The starting design is a 121-residue nanobody that sits against a largely helical face of ClpS, the ATP-dependent Clp protease adapter protein, from the Rhizobium/Agrobacterium group. All structures and binding outcomes here are computed predictions, not measurements.

Target: MPQKVIVGQPKVKTRPKLEQPRLYKVILTNDDYTPREFVTIVLKAVFRMSEETGNRVMMTAHRFGSAVVVVCTKDIAETKSTEANDLAKEAGFPLLFTIEPEE

Starting design: DVQLVESGGGLVQPGGSLRLSCAASGFTFRSAIMGWFRQAPGKEREFIGAIIIKTGTTYYEVSEKGRFTISRDNSKNTLYLQMNSLRPEDTAVYYCAAFARPPGQPSTAYWGQGTLVTVSS

A model of the two together, with the target as the first chain:
Amino acid sequence: MPQKVIVGQPKVKTRPKLEQPRLYKVILTNDDYTPREFVTIVLKAVFRMSEETGNRVMMTAHRFGSAVVVVCTKDIAETKSTEANDLAKEAGFPLLFTIEPEE
Amino acid sequence: DVQLVESGGGLVQPGGSLRLSCAASGFTFRSAIMGWFRQAPGKEREFIGAIIIKTGTTYYEVSEKGRFTISRDNSKNTLYLQMNSLRPEDTAVYYCAAFARPPGQPSTAYWGQGTLVTVSS
Repeated sequence: MPQKVIVGQPKVKTRPKLEQPRLYKVILTNDDYTPREFVTIVLKAVFRMSEETGNRVMMTAHRFGSAVVVVCTKDIAETKSTEANDLAKEAGFPLLFTIEPEE
Repeated sequence: DVQLVESGGGLVQPGGSLRLSCAASGFTFRSAIMGWFRQAPGKEREFIGAIIIKTGTTYYEVSEKGRFTISRDNSKNTLYLQMNSLRPEDTAVYYCAAFARPPGQPSTAYWGQGTLVTVSS
């Protein structure tokens, strides 16, 4: 639904506001066991990052314990994090992507 | 012991095609995620693409889409890279990699020794 679910008139009118979709962060959690090349494959393949962006996200997770991978709608965040986590599980790595609401 | 042995490299003219093979042993092939990488002289190793062996689902670096195709043959425990429309800038050592958990060993990246591809007139 576009941003117009409830919005359509100037704000001074008393019409109800359109509720924008709640956005979700996809969070990469650092671990000391997953090979860097595998993390990069997942970031590029599932999240379509460039090599440079993927390396930056990976280094952020290393330095701070986690990193925001992307902010998107809940359905997309769930789909992408599930795909990424399934790849890690198949390969036997503890790599973990989670989602949380953006505030 | 994990072994990945690449073959099929060689000298090819621009515009030509080449098929690389990676024979794998020492782990459960169908449980692996495998990929192709390359490294040109003086450059960082570059990701080409990957495949989930169980399902055959492939992922490619965007710049290589349409020219390179990854496949596998589960009966031969072999990964393939079909390269078409080759250019001089494709000259590199090509490596296969396996992201797997061999029996009694930790999950990690396993690498082959590489096969040289030279694209030159």

Residues are numbered sequentially along each chain, not by an antibody scheme. The binder's three variable loops, CDR1 to CDR3, cover a hydrophobic patch that includes the target's Phe38, Ile41, Leu87 and Phe93. The binder's framework takes part too: its Phe37 and Phe47 rest on target Ile41, and its Glu61 forms a salt bridge with target Lys44. Each trial makes one swap in the parent, meaning the best binder design so far.

## Trial 1: position 99

The swap is phenylalanine 99 to tyrosine, in CDR3. The original ring lies against the target's Glu37, Phe38, Ile41 and Phe93. Benchmarked against the parent, the variant ranks far lower for predicted binding. It has no reliable pose, so its contacts are unknown. Tyrosine adds only a hydroxyl, which may lack room or a hydrogen-bond partner in this mostly nonpolar site.

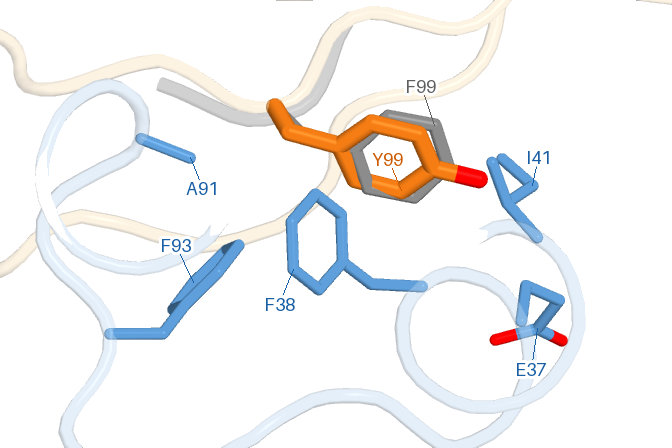
Phenylalanine 99 (gray) to tyrosine (orange), laid onto the parent's pose, with target Glu37, Phe38, Ile41 and Phe93 in blue. Dashes in these pictures mark polar contacts in a single prediction; the text follows the consensus of the predictions, so the two can differ.

## Trial 2: position 99

Swapping phenylalanine 99 to valine replaces the same ring, between target Phe38 and Phe93, with a small branched side chain. The binder's predicted grip is greatly loosened, and its placement becomes uncertain. Valine is hydrophobic, but probably too short to fill the space the ring leaves.

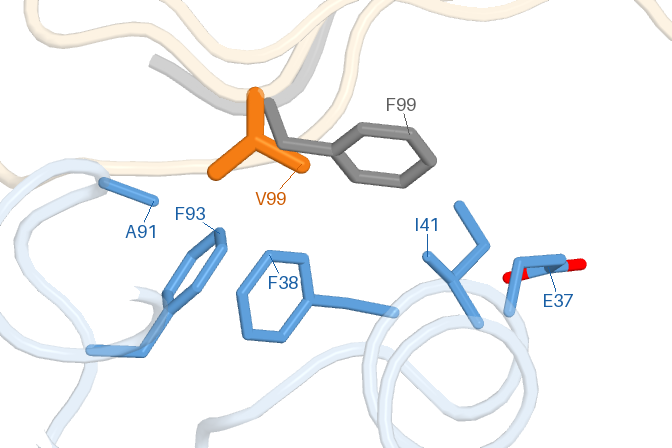
Phenylalanine 99 to valine, laid onto the parent's pose, with target Glu37, Phe38, Ile41 and Phe93.

## Trial 3: position 107

Also in CDR3, the swap is serine 107 to methionine. The serine hydrogen-bonds to the backbone of target Gly92 and nestles against Gly92 and Phe93. The modelled complex suggests much looser binding than the parent's, with no trustworthy arrangement to inspect. Methionine lacks the hydroxyl and may be too long to sit so near this target loop.

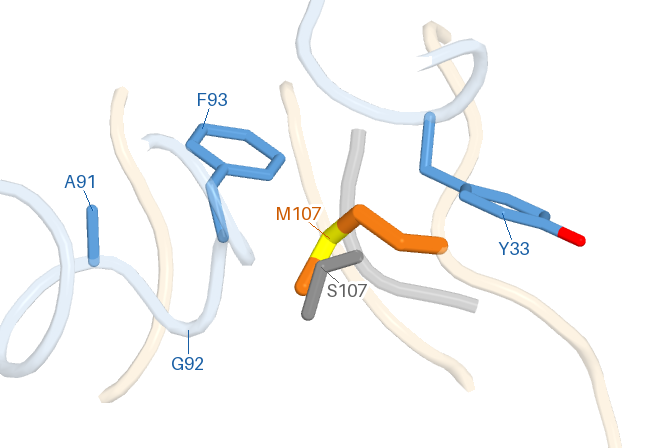
Serine 107 to methionine, with target Tyr33, Ala91, Gly92 and Phe93.

## Trial 4: position 99

This trial changes phenylalanine 99 to arginine, where the ring touches the target's acidic Glu37 as well as its hydrophobic patch. Predicted affinity is sharply diminished versus the parent, and no dependable pose emerges. Arginine could in principle pair with that glutamate, but burying a charge among nonpolar residues likely costs more than pairing would repay.

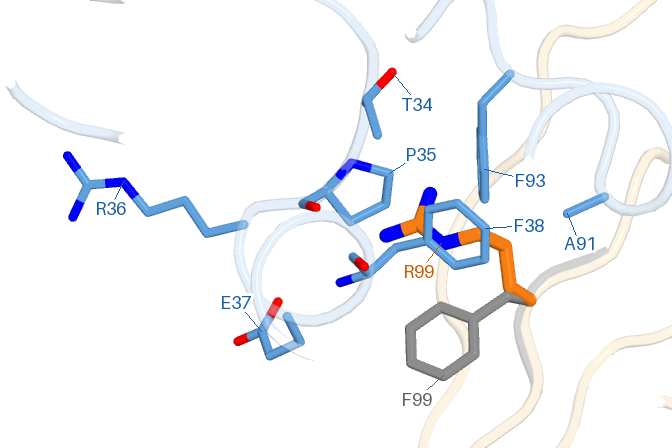
Phenylalanine 99 to arginine, laid onto the parent's pose, with target Pro35, Arg36, Glu37, Phe38 and Phe93.

## Trial 5: position 59

In CDR2, the swap is tyrosine 59 to tryptophan. The tyrosine leans on target Ala45 and hydrogen-bonds to target Glu83. Compared with the parent, the variant ranks lower for predicted binding. Its contacts cannot be read reliably, but a larger ring without the hydroxyl may struggle to keep both the packing and the hydrogen bond.

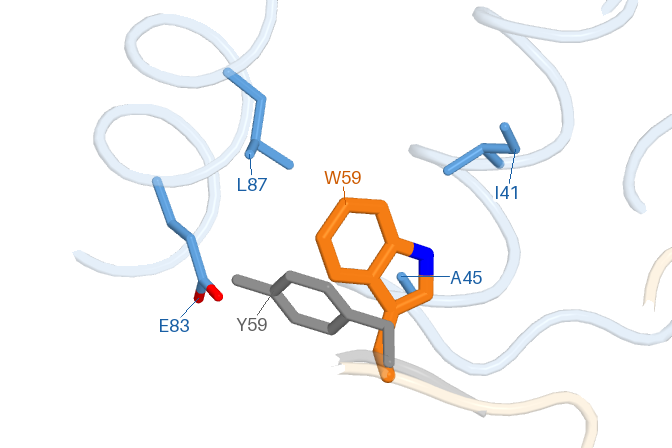
Tyrosine 59 to tryptophan, laid onto the parent's pose, with target Ile41, Ala45, Glu83 and Leu87.

## Trial 6: position 107

The binder is altered by swapping serine 107 to aspartate, at the hydrogen bond to target Gly92. Its expected grip is much weaker, and the pose is left in doubt. Aspartate is small and polar, yet its charged side chain cannot donate a hydrogen bond and is probably costly to strip of water beside target Phe93.

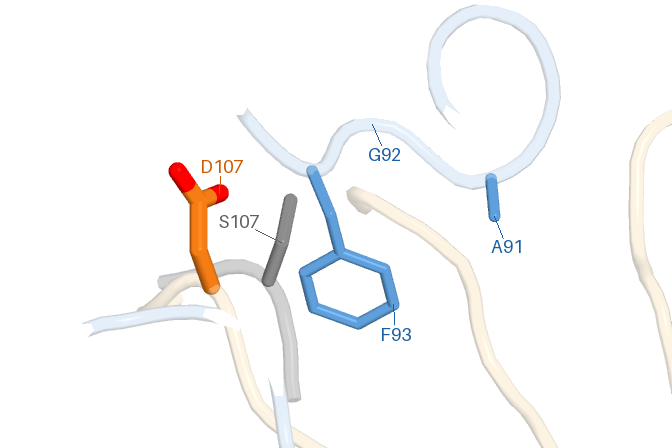
Serine 107 to aspartate, with target Ala91, Gly92 and Phe93.

## Trial 7: position 100

The swap is alanine 100 to valine, at a CDR3 residue that only grazes target Ala91 and Phe93. Modelling suggests that binding loosens greatly versus the parent, and gives no clear placement. Such light contacts do not explain the loss. Perhaps a branched side chain distorts the loop beside the binder's Phe99.

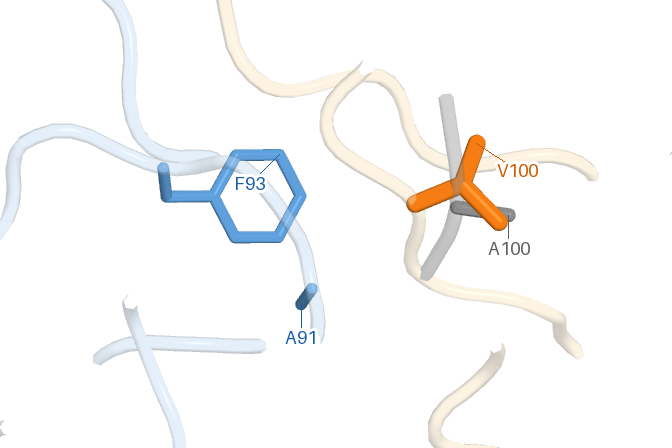
Alanine 100 to valine, laid onto the parent's pose, with target Ala91 and Phe93.

## Trial 8: position 99

Changing phenylalanine 99 to methionine offers target Phe38, Ile41 and Phe93 a flexible nonpolar chain in place of the ring. Computed affinity falls far below the parent's, with no settled pose. Since methionine is both sizeable and hydrophobic, the ring's flat, rigid shape appears to matter.

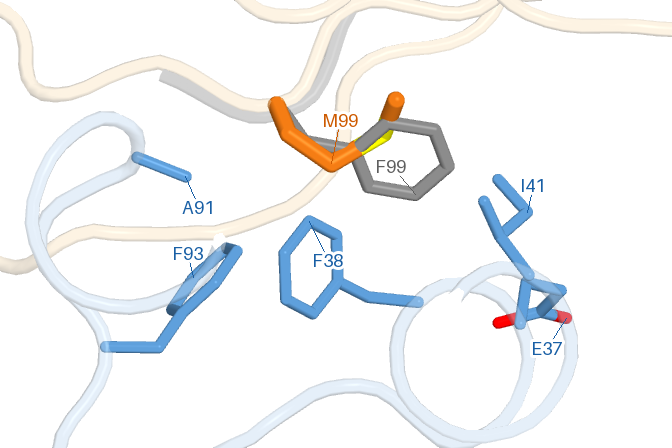
Phenylalanine 99 to methionine, laid onto the parent's pose, with target Glu37, Phe38, Ile41 and Phe93.

## Trial 9: position 101

Swapping arginine 101 to aspartate reverses the charge of a CDR3 residue that just brushes target Ala91. Set against the parent, the variant ranks lower for predicted binding. Its pose is uncertain, and the old contact explains little. An added negative charge may be unwelcome on a target face rich in glutamates.

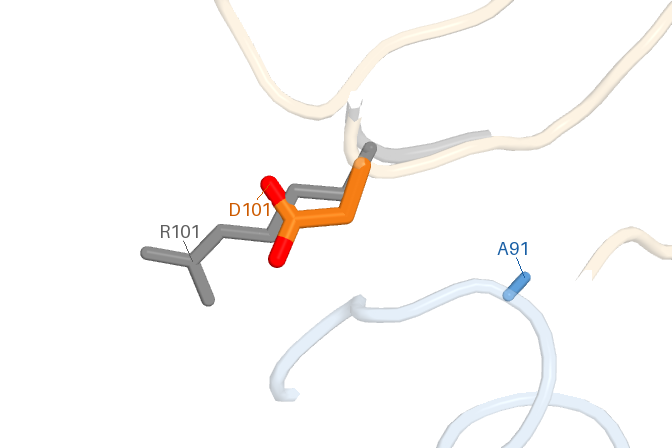
Arginine 101 to aspartate, with target Ala91.

## Trial 10: position 108

The swap is threonine 108 to isoleucine, in CDR3, where the threonine makes only faint contact with target Pro35 and Phe93. The binder's modelled grip is loosened, so the starting design remains the parent. Without a reliable pose the cause is unclear, though the extra bulk or lost hydroxyl could disturb the loop.

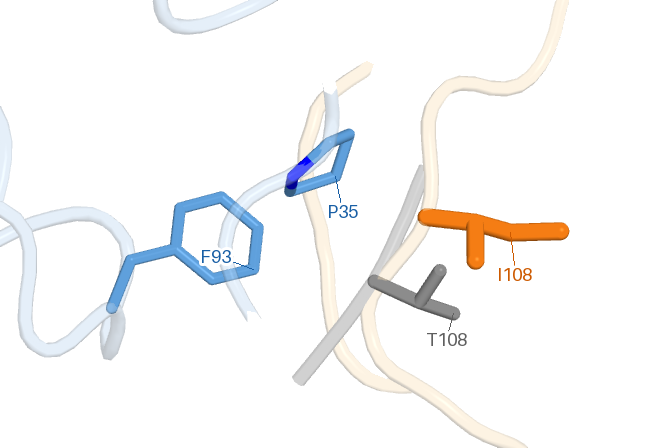
Threonine 108 to isoleucine, with target Pro35 and Phe93.

## Trial 11: position 52

This trial changes isoleucine 52 to valine in CDR2, where the isoleucine presses on target Leu87. The modelled complex suggests much tighter binding, and the variant becomes the parent.

Val52 only skims target Leu87 and Glu90, while the binder's Ile33 gains packing against Glu90. Trimming one carbon may let the neighboring surfaces settle together. The binder's Glu44 also comes near the like-charged target Glu51, apparently a tolerable cost. A swap's effects can thus extend well beyond its own contacts.

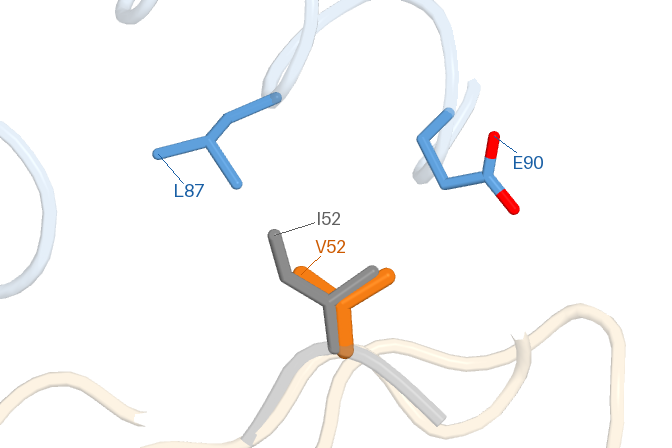
Isoleucine 52 to valine, with target Leu87 and Glu90.

## Trial 12: position 31

In CDR1, the swap is serine 31 to threonine, at a residue that scarcely reaches target Glu90. Predicted affinity is roughly retained, and the parent stays. Threonine makes the same glancing contact, so its extra methyl seems to add little. Elsewhere, the binder's Tyr59 loses its packing against target Glu83.

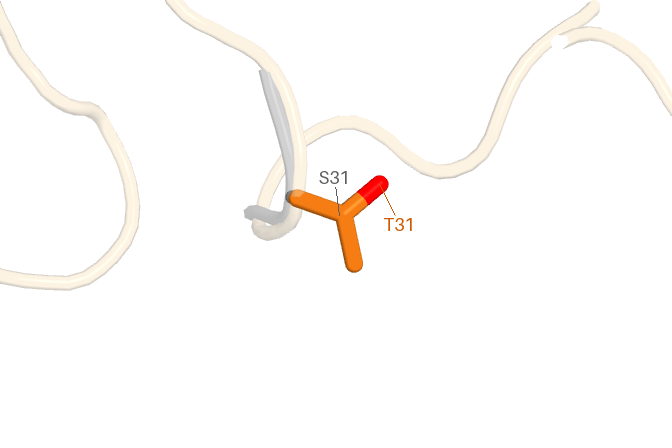
Serine 31 to threonine, with no target residue near enough to be drawn.

## Trial 13: position 54

The swap is lysine 54 to arginine, in CDR2, where the lysine has only marginal contact with target Glu90. Benchmarked against the parent, the variant ranks higher for predicted binding, and Arg54 is carried forward with Val52.

The arginine forms a salt bridge with target Glu90. Because the charge is unchanged, the gain probably comes from geometry: arginine reaches farther, and its flat guanidinium group pairs well with a carboxylate.

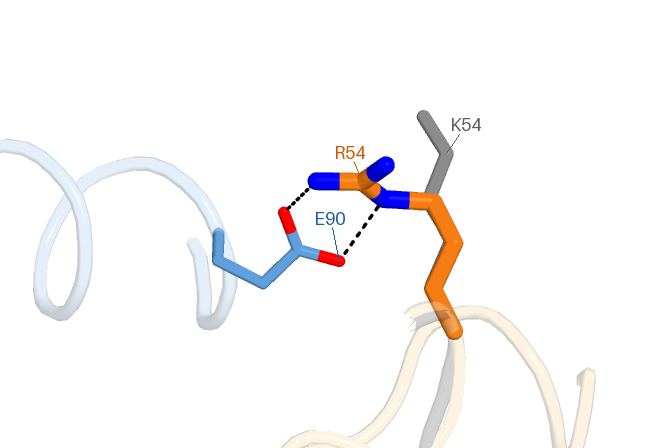
Lysine 54 to arginine, with target Glu90.

## Trial 14: position 33

The binder is altered by swapping isoleucine 33 to methionine in CDR1. In the parent, the isoleucine fits against target Phe38, Leu87, Glu90 and Ala91. The predicted grip slackens greatly, and the binder cannot be placed with confidence. A longer, unbranched chain may fit poorly in a space suited to a compact, branched one.

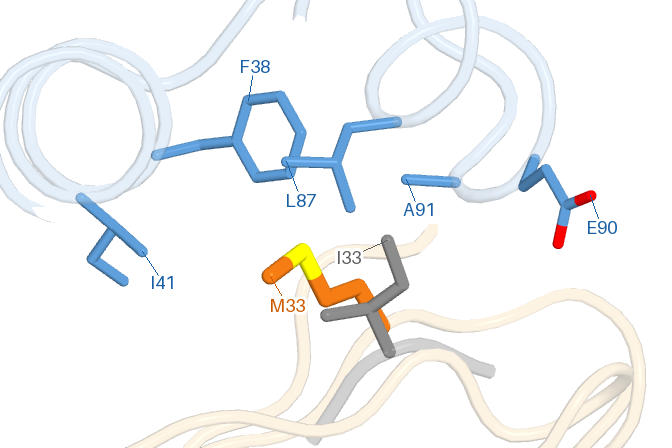
Isoleucine 33 to methionine, with target Phe38, Ile41, Leu87, Glu90 and Ala91.

## Trial 15: position 109

This trial changes alanine 109 to methionine in CDR3, where the alanine rests on target Pro35. Modelling points to far looser binding than the parent's and yields no credible pose. A methyl group already reaches the proline, so a long side chain probably pushes the surfaces apart.

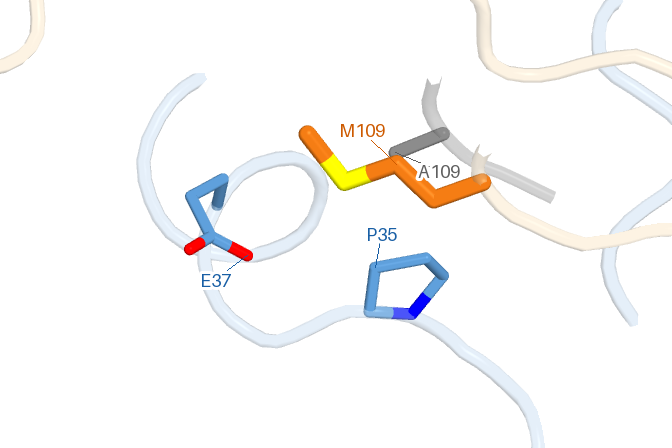
Alanine 109 to methionine, with target Pro35 and Glu37.

## Trial 16: position 99

The swap of phenylalanine 99 to methionine is now made in the parent carrying Val52 and Arg54. The ring still contacts target Glu37, Phe38, Ile41 and Phe93. Expected affinity is heavily diminished, again without a dependable pose. The changes in CDR2 do not seem to make the ring dispensable.

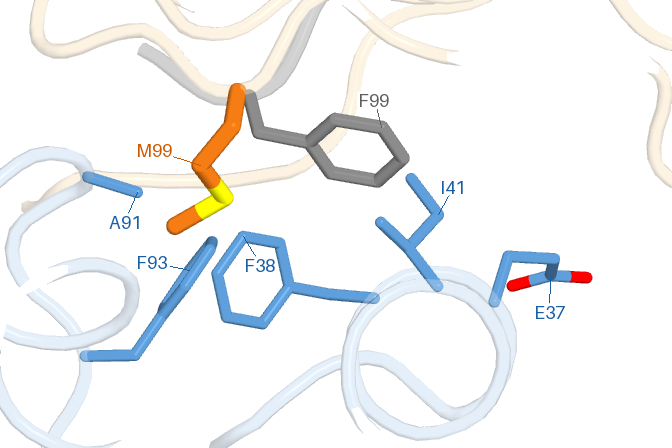
Phenylalanine 99 to methionine, laid onto the current parent's pose, with target Glu37, Phe38, Ile41 and Phe93.

## Trial 17: position 33

Swapping isoleucine 33 to glycine removes the side chain that meets target Phe38, Leu87, Glu90 and Ala91. Against the parent, the variant ranks far lower for predicted binding. The binder adopts a different pose, with a hydrogen bond between the backbones of its Gly33 and target Gly92. That bond presumably cannot repay the lost packing, and glycine may also make the loop floppier.

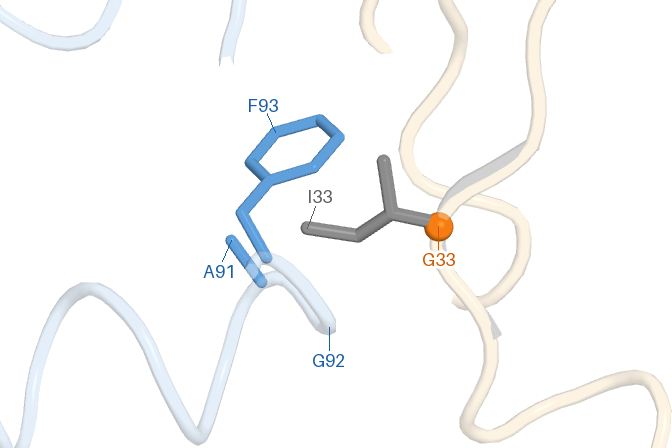
Isoleucine 33 to glycine, with the parent laid onto the new pose, beside target Ala91, Gly92 and Phe93.

## Trial 18: position 33

The swap is isoleucine 33 to valine, shortening the side chain that lies against target Phe38, Leu87, Glu90 and Ala91. The binder's predicted grip is kept about as it was, and the parent retains isoleucine. Valine touches the same target residues, which suggests that a nonpolar side chain branching close to the backbone is what matters here.

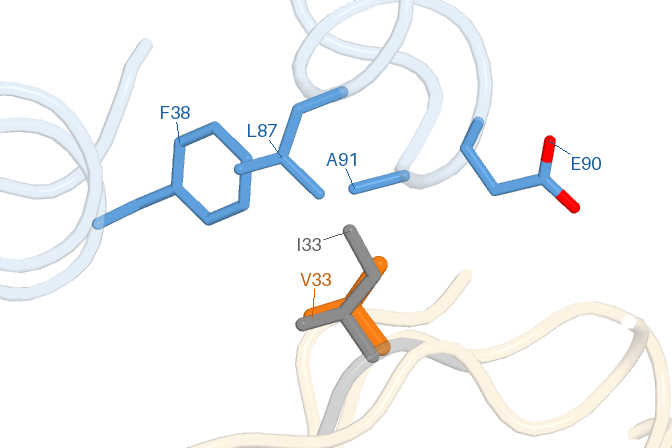
Isoleucine 33 to valine, with target Phe38, Leu87, Glu90 and Ala91.

## Trial 19: position 57

In CDR2, the swap is threonine 57 to lysine. The threonine has no consistent contact with the target. The modelled complex suggests tighter binding than the parent's, and the swap is kept. Lys57 forms a salt bridge with target Glu83, likely because its long, positive side chain spans a gap that threonine cannot.

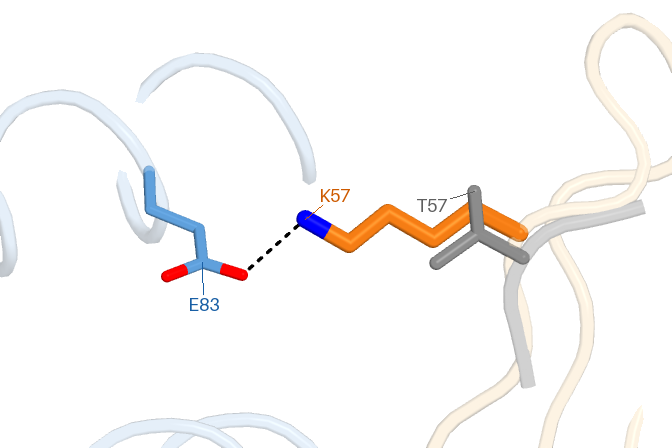
Threonine 57 to lysine, with target Glu83.

## What the predictions favor

The best design overall combines isoleucine 52 to valine, lysine 54 to arginine and threonine 57 to lysine, all in CDR2. It ranks far above the start for predicted binding, and its interface is modelled with confidence.

Final design: DVQLVESGGGLVQPGGSLRLSCAASGFTFRSAIMGWFRQAPGKEREFIGAIVIRTGKTYYEVSEKGRFTISRDNSKNTLYLQMNSLRPEDTAVYYCAAFARPPGQPSTAYWGQGTLVTVSS

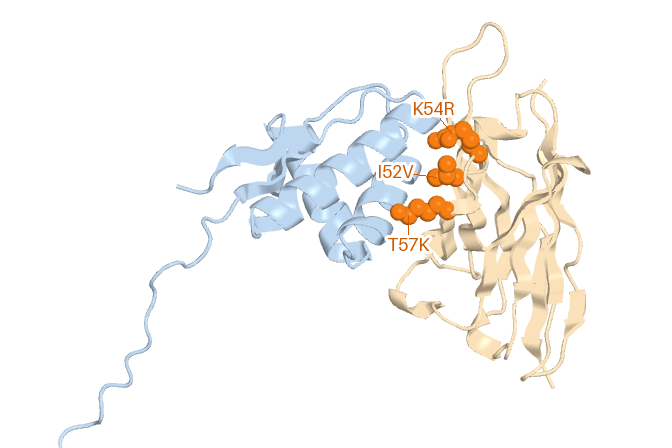
The whole final complex, with the target pale blue, the binder pale orange and the binder's changed side chains, Val52, Arg54 and Lys57, as orange spheres.

At the center of the interface, the predictions favor a close nonpolar fit. Binder position 99 calls for phenylalanine against target Phe38, Ile41 and Phe93. Position 33 accepts isoleucine or valine, while position 52 does better with valine. Small binder residues suit the target's loops, with Ser107 hydrogen-bonding to the backbone, at target Ala91 in the final design, and Ala109 resting on target Pro35.

Around that center, they favor polar partners that reach the target's glutamates: the binder's Arg54 for Glu90, and its Lys57 and Tyr59 for Glu83. The binder's Phe37, Phe47, Ala50, Val62 and Trp111 add packing, and its Arg45 and Glu61 form salt bridges with target Glu37 and Lys44 respectively, though no trial tests these positions.

The predictions disfavor replacing the binder's Phe99, even with tyrosine, and putting methionine or glycine at 33 or tryptophan at 59. In CDR3, they also argue against added bulk at 100, 107, 108 and 109, and against aspartate at 101 or 107, even where the original residue hardly meets the target.